# A minibinder against phosphoribosylanthranilate isomerase

The target is phosphoribosylanthranilate isomerase from Bacillales, possibly a single domain of it.

Target sequence: MSNNTLYERFLLLAEDFNRQSDIVPLLYGSLGLEVLTGADTYPEDIDVLVPLAFLQDRWDELRQLIESRGYTLVDLREREFDNGQHKIAFADIEDLEAFAGIRPEEIEEREDGAAKYKLLNLRQYYAVYNRSVLDGYRIGTRNKKDNEKIELIENLLGQ

Starting minibinder: SEEERRLRARYVELYRESKAALENGAPAEELAELGRANLEWAEADPRYSDQQKEYMRFLLEDLLEAESEEAMAFILRKIVRAISAYYPSPEELQ

Structure prediction before any mutation:
Amino acid sequence: MSNNTLYERFLLLAEDFNRQSDIVPLLYGSLGLEVLTGADTYPEDIDVLVPLAFLQDRWDELRQLIESRGYTLVDLREREFDNGQHKIAFADIEDLEAFAGIRPEEIEEREDGAAKYKLLNLRQYYAVYNRSVLDGYRIGTRNKKDNEKIELIENLLGQ
Amino acid sequence: SEEERRLRARYVELYRESKAALENGAPAEELAELGRANLEWAEADPRYSDQQKEYMRFLLEDLLEAESEEAMAFILRKIVRAISAYYPSPEELQ
């Protein structure tokens, strides 16, 4: 129930990004993994990767868009917003290549209704979470649930 | 102007030093010093917006709080990339 609500909320935001900014955001974190696998990852937040410019000189554009959808900025450093029900946070999509060797052309683009978004495949998710555990650094929020996600992914890859 | 030439020369120097440190696996102290130097340069350049400078300040905080030299190096790379995204290539600065 709440998982469908988070995903539906993301789709609305993705459509806004597609239309207003001509970008295709990447759905990341536990929600993205649940969308990919169908397994319940217990997502409580929406994690999104966007081009670096939106975290820098186009930050006001991103902030205004998200705030227009009923969110309030609650953590500037983490680029995190809250709408009273859940949080949404933004990080740099360009980190995927630098951190885990995932080239932009390798990332699948999906359409769901009017929304376009990017989603990692299972091996790409595994690579990112493994780097996070090994290096002690995380793309996006600083939540430490990565070991649980790795175990889920390993089971799925093992068939 | 003379100030512009000084800022450009410093940019090229910091870019080269940061890239070399990253390639050679520099120790934590050098990575931290380079992070600070890059931020100091960006703070001095009037062409960066307040929002760009703010983002780079947060990256420096992340670098100094990093739990490993590998994480520090990754974050220094992010700082260099954030600066380089909005500045002419080294060839254009000549």
């Amino acid at each position: 129930m709440s998982n469908n609500t988070l995903y539906e909320r993301f789709l609305l935001l993705a459509e806004d990004f597609n239309r207003q900014s001509d970008i295709v955001p990447l759905l990341y974190g536990s929600l993205g993994l649940e969308v990919l696998t169908g397994a319940d990852t217990y997502p409580e937040d929406i994690d999104v990767l966007v081009p670096l410019a939106f975290l820098q000189d186009r930050w006001d554009e991103l902030r205004q868009l998200i705030e227009s959808r009923g969110y309030t900025l609650v953590d500037l450093r983490e680029r995190e917003f809250d709408n009273g029900q859940h949080k949404i946070a933004f990080a740099d999509i360009e980190d995927l290549e630098a951190f885990a060797g995932i080239r932009p052309e390798e990332i699948e683009e999906r359409e769901d209704g009017a929304a376009k978004y990017k989603l990692l495949n299972l091996r790409q998710y595994y690579a990112v979470y493994n780097r996070s555990v090994l290096d002690g650094y995380r793309i996006g929020t600083r939540n430490k649930k990565d070991n649980e996600k790795i175990e889920l992914i390993e089971n799925l890859l093992g068939q | 102007s003379e100030e512009e030439r000084r800022l450009r020369a410093r940019y090229v120097e910091l870019y080269r030093e940061s890239k070399a440190a990253l390639e050679n696996g520099a120790p934590a102290e050098e990575l931290a010093e380079l992070g600070r130097a890059n931020l100091e340069w960006a703070e001095a350049d009037p062409r960066y917006s307040d929002q760009q400078k703010e983002y780079m300040r947060f990256l420096l905080e992340d670098l100094l709080e990093a739990e490993s030299e590998e994480a520090m190096a990754f974050i220094l790379r992010k700082i260099v990339r954030a600066i380089s995204a909005y500045y002419p290539s080294p060839e254009e600065l000549q």

All structures and effects described here come from computation, and none has been measured by experiment.

## Around the target's Arg77 and Tyr137

The first variant carries Asp62→His in binder helix 3, where the aspartate forms a salt bridge with target Arg77. On this prediction, the mutation would make binding far weaker. No reliable bound structure emerges, probably because a mostly neutral histidine cannot replace a carboxylate beside arginine.

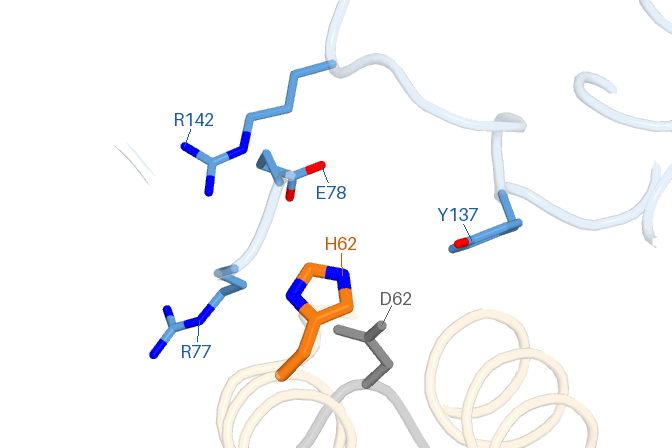
Asp62→His, with the old side chain in gray, the new one in orange, and target Arg77, Glu78, Tyr137 and Arg142 in blue. These views use one predicted model apiece and draw its polar contacts as dashes; a bond that most other predictions lack is treated as absent in the text.

In helix 4, Ile75→Val shortens a side chain that rests against target Tyr137. According to the prediction, this makes the binder worse at holding the target. Valine still meets the ring, perhaps less snugly, while binder Arg81 loses its salt bridge to target Glu94.

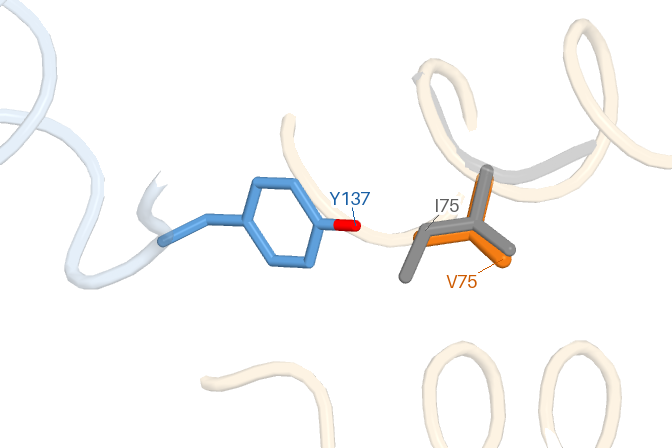
Ile75→Val beside target Tyr137.

Glu65→Gln removes the charge from another helix 3 partner of target Arg77. The predicted outcome is a large loss of affinity. The binder can no longer be placed with confidence, and since glutamine is nearly the same shape as glutamate, the charge is probably what matters.

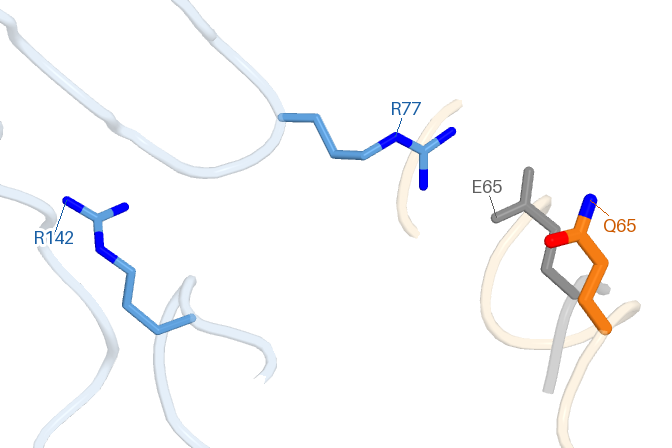
Glu65→Gln with target Arg77 and Arg142.

The next variant combines Gln52→Ile, Glu54→Tyr and Phe74→Asn. Gln52 lies against target Gln56 and Asp57, Glu54 against target Leu76, and Phe74 among target Asp95, Ala98, Phe99 and Tyr137. For binding, the combination is computed to be highly detrimental. It yields no trustworthy complex. Losing the aromatic ring is a plausible cause, but this variant cannot separate the mutations.

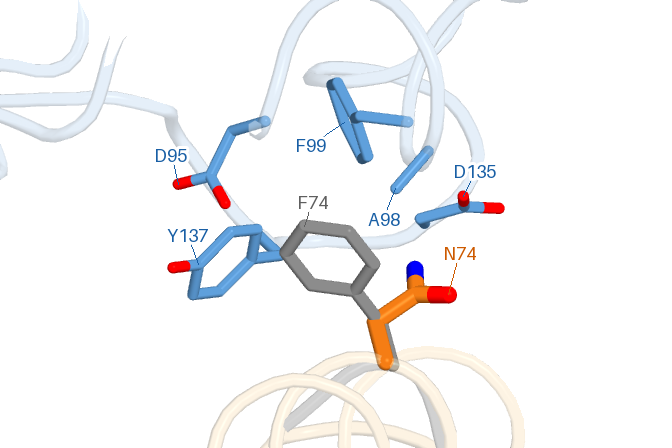
Phe74→Asn, with the variant laid onto the earlier design's pose, among target Asp95, Ala98, Phe99, Asp135 and Tyr137.

Glu54→Asp, Glu61→Lys and Glu65→Lys together shorten the side chain on target Leu76 and reverse charges that pair with target Arg77. As modelled, they would weaken binding greatly. Again there is no dependable pose. Repulsion between the lysines and the arginine seems likely, though the shorter residue 54 may contribute.

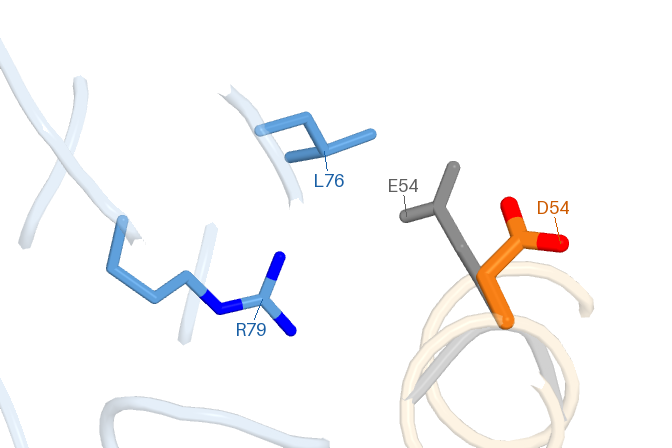
Glu54→Asp near target Leu76 and Arg79, with the variant superimposed on the earlier design's pose.

## Along helix 3 and into helix 4

Gln51→Asn shortens a residue that leans on target Trp59 and hydrogen-bonds to both the side chain and backbone of target Asp60. The prediction has the binder holding the target better. Asparagine keeps the tryptophan contact and the side-chain hydrogen bond but gives up the backbone one, and binder Asp62 gains a salt bridge to target Arg142. The shorter amide may let the helix settle more favorably. This variant becomes the working design.

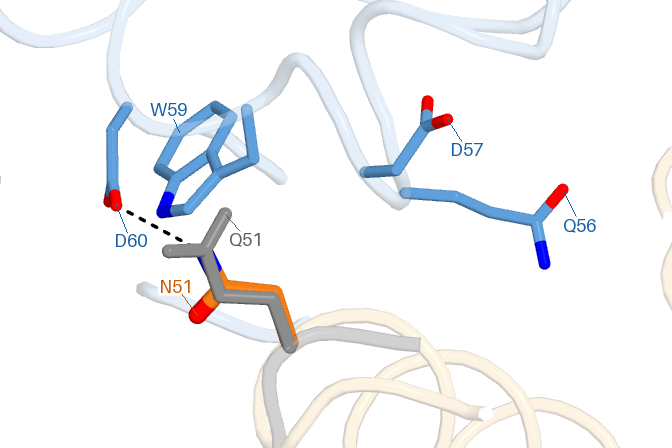
Gln51→Asn with target Gln56, Asp57, Trp59 and Asp60.

Glu61→Ile puts a hydrocarbon where an acid pairs with target Arg77. The predicted result is a gain of affinity. Isoleucine now packs against that arginine, whose long side chain offers nonpolar surface as well as charge. With binder Asp62 and Glu65 already answering the charge, packing may be worth more here than another acid. Ile61 joins Asn51 in the working design.

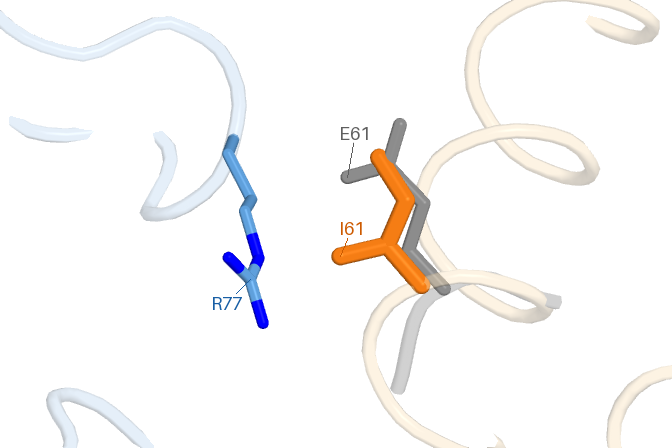
Glu61→Ile beside target Arg77.

Ile83→Ala trims a helix 4 residue with no persistent target contact. For binding, it is predicted to be detrimental. Alanine makes no lasting contact either, so the interface does not explain the result; the isoleucine may support the binder's own fold.

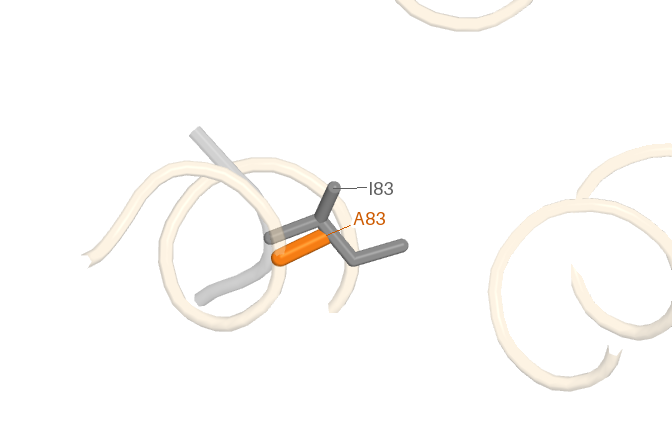
Ile83→Ala, with no target residue close enough to draw.

Asp62→Trp replaces the acid that now bridges target Arg77 and Arg142. On this prediction, binding would be far weaker. As with histidine, no convincing complex forms, which suggests that this spot between arginines needs a small, negatively charged group.

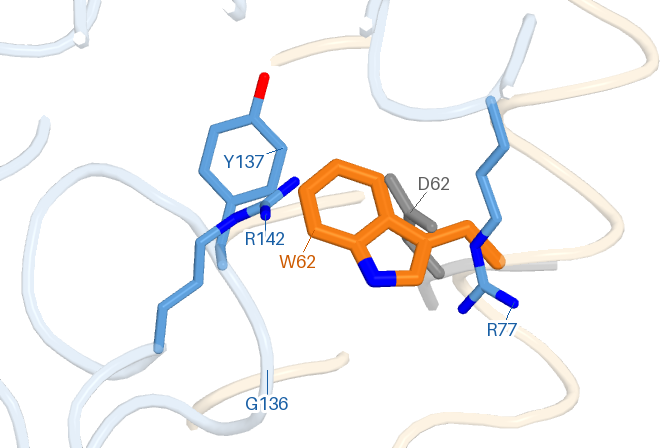
Asp62→Trp with target Arg77, Gly136, Tyr137 and Arg142.

Asn51→Ser, Ile61→Glu and Ala82→Thr come together. Asn51 engages target Trp59 and Asp60, Ile61 covers target Arg77, and Ala82 grazes target Gln56. According to the prediction, this binder is much worse at holding the target. Ser51 leaves its former partners for target Gln56, Glu61 restores its salt bridge, and Thr82 brushes target Leu52 and Gln56. Elsewhere, binder Ser49 and Lys78 gain polar links to target Asp57 and Asp92 respectively, while binder Phe74 loses contact with target Asp95. Undoing the earlier gains at 51 and 61 probably contributes, but no single mutation can be blamed.

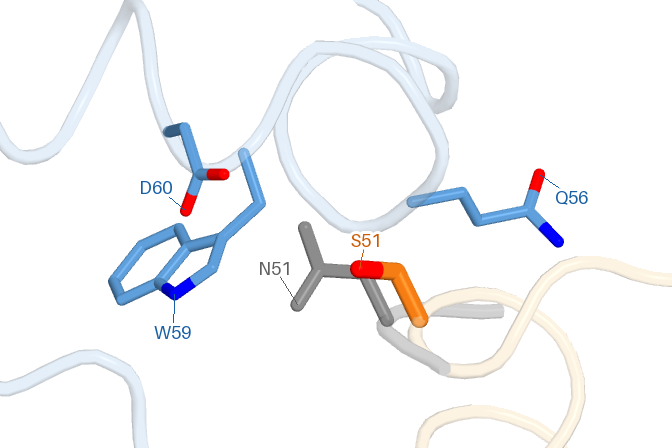
Asn51→Ser with target Gln56, Trp59 and Asp60.

## The binder's interface phenylalanines

Phe58→Gln replaces a helix 3 ring that lies across target Leu76 and Arg77. The expected outcome is a large drop in affinity. Glutamine still reaches the arginine but not the leucine, so the cost probably lies in lost hydrophobic packing.

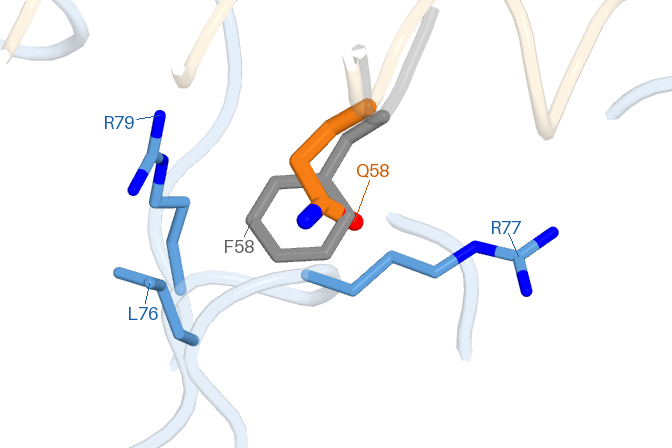
Phe58→Gln with target Leu76, Arg77 and Arg79.

Phe74→Asn now appears alone, at the ring nestled among target Asp95, Ala98, Phe99 and Tyr137. For binding, it is computed to be severely detrimental. Asparagine only skims target Phe99, Arg131, Asp135 and Tyr137, and is presumably too small and polar to fill the site. This mutation could also account for much of the loss in the earlier combination that contains it.

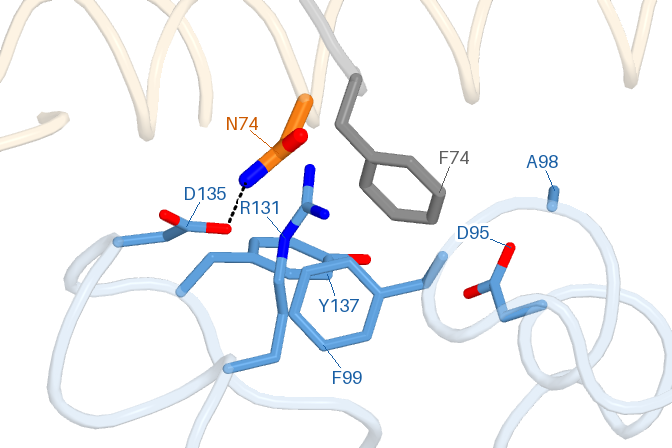
Phe74→Asn among target Asp95, Ala98, Phe99, Arg131, Asp135 and Tyr137.

## Helix 4, the outer helices and the patch around target Gln56

The next variant carries Ile75→Val, Arg77→Val and Tyr86→Ser, all in binder helix 4. Ile75 rests on target Tyr137, the binder's own Arg77 has no regular partner on the target, and Tyr86 hydrogen-bonds to target Asp57. On this prediction, the set would make binding stronger. Val75 stays on Tyr137, Val77 lightly touches target Ala98, and Ser86 only just reaches Asp57. These contacts do not explain the gain. Ile75→Val alone is unfavorable in the starting design, so the other mutations or the changed background may be responsible. All three enter the working design.

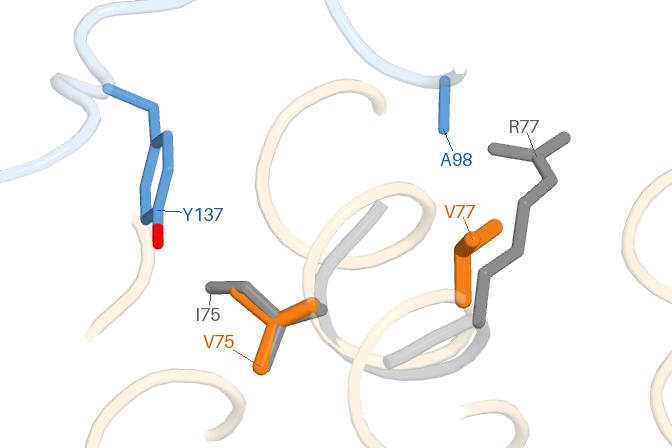
Binder Ile75→Val and Arg77→Val with target Ala98 and Tyr137.

Glu17→Leu and Glu33→Arg, in helices 1 and 2, alter residues without sustained target contacts, while the accompanying Ile61→Glu alters the side chain lying on target Arg77. The prediction makes this binder far worse at holding the target. Leu17 and Arg33 stay unengaged, Glu61 pairs with the arginine again, and binder Asn51 gains a hydrogen bond to the backbone of target Gln56. The result fits a preference for isoleucine at 61, although the other mutations may share in the loss.

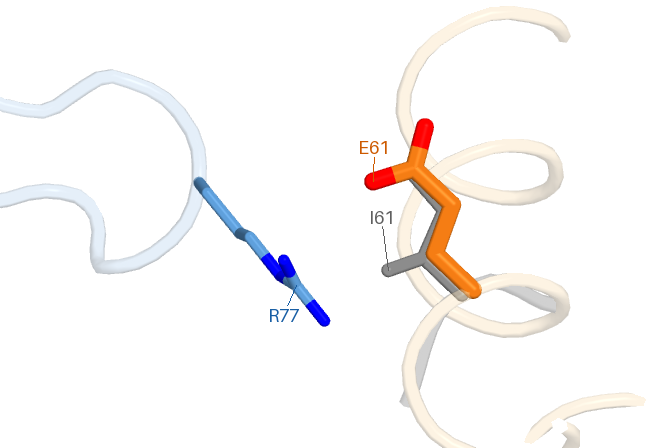
Ile61→Glu beside target Arg77.

Tyr55→Lys, Ser68→Asp and Val77→Arg follow as a set. Tyr55 sits against target Leu52, Leu55 and Gln56, the loop residue Ser68 hydrogen-bonds to the backbone of target Asp135, and Val77 grazes target Ala98. The predicted outcome is a steep loss of affinity. Lys55 keeps Gln56 but loses the leucines and brings its positive charge near target Arg79, while neither Asp68 nor binder Arg77 holds a contact. Lost packing, repulsion and the missing hydrogen bond could each play a part.

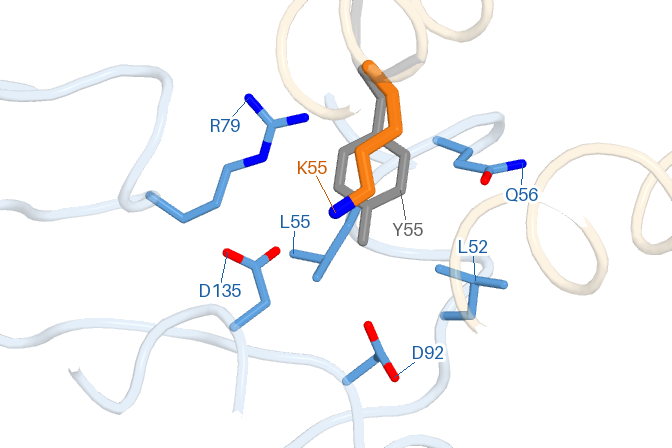
Tyr55→Lys with target Leu52, Leu55, Gln56, Arg79, Asp92 and Asp135.

Glu17→Leu is then made alone, at a helix 1 position that does not engage the target. For binding, it is predicted to be roughly neutral, and it is not kept. Leucine finds no stable contact either. This points to Ile61→Glu, Glu33→Arg or both as the source of the loss when they accompany it.

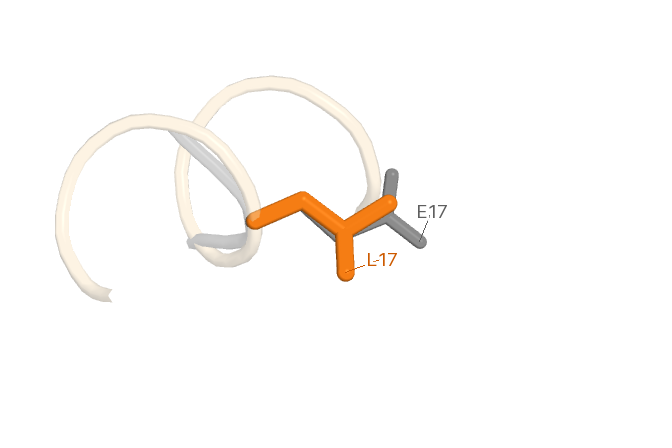
Glu17→Leu, with no target residue near enough to be shown.

Ala82→Tyr enlarges a helix 4 residue whose backbone now hydrogen-bonds to target Gln56. As modelled, it would make binding much weaker. Tyrosine retains that bond, presses on target Leu52 and Gln56, and hydrogen-bonds to the backbone of target Leu55, while binder Ser86 gains a hydrogen bond to Gln56. However, binder Tyr55 trades the target leucines for target Arg79, and binder Gln52 loses target Asp57. The new ring appears to crowd Tyr55 out of a more valuable position.

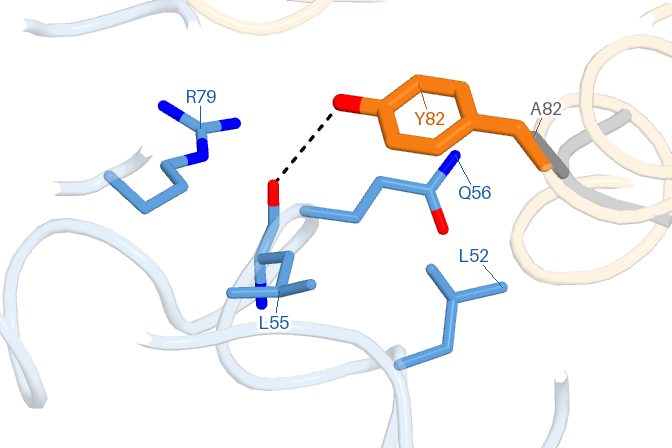
Ala82→Tyr with target Leu52, Leu55, Gln56 and Arg79.

## The whole interface

The best design carries Gln51→Asn, Glu61→Ile, Ile75→Val, Arg77→Val and Tyr86→Ser. Its interface is modelled with confidence, and it is predicted to bind far better than the starting design.

Final sequence: SEEERRLRARYVELYRESKAALENGAPAEELAELGRANLEWAEADPRYSDNQKEYMRFLLIDLLEAESEEAMAFVLVKIVRAISASYPSPEELQ

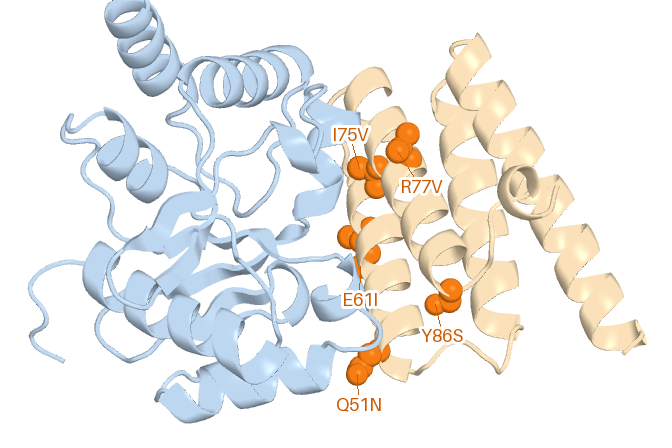
The final complex, with the target in pale blue, the binder in pale orange, and side chains that differ from the start as orange spheres.

The predictions favor a binder that surrounds target Arg77 with both charge and packing. That means acids at binder positions 62 and 65, with Asp62 also reaching target Arg142, a nonpolar isoleucine at 61, and Phe58 extending onto target Leu76. On helix 4 they favor a large hydrophobic ring at 74, against target Ala98, Phe99 and Tyr137. Binder Lys78 pairs with target Asp95 nearby, though no variant tests it.

At the other end of the site, the predictions favor a short amide at binder position 51, against target Trp59 and Asp60. Less direct evidence supports an aromatic residue at 55 on target Leu52 and Leu55, with a small residue at 82 to leave it room.

They disfavor removing the charge at binder positions 62 or 65, replacing either interface phenylalanine with a polar amide, adding a bulky ring at 82, and trimming Ile83. New hydrogen bonds and salt bridges appear to be a poor exchange here when they cost existing nonpolar packing.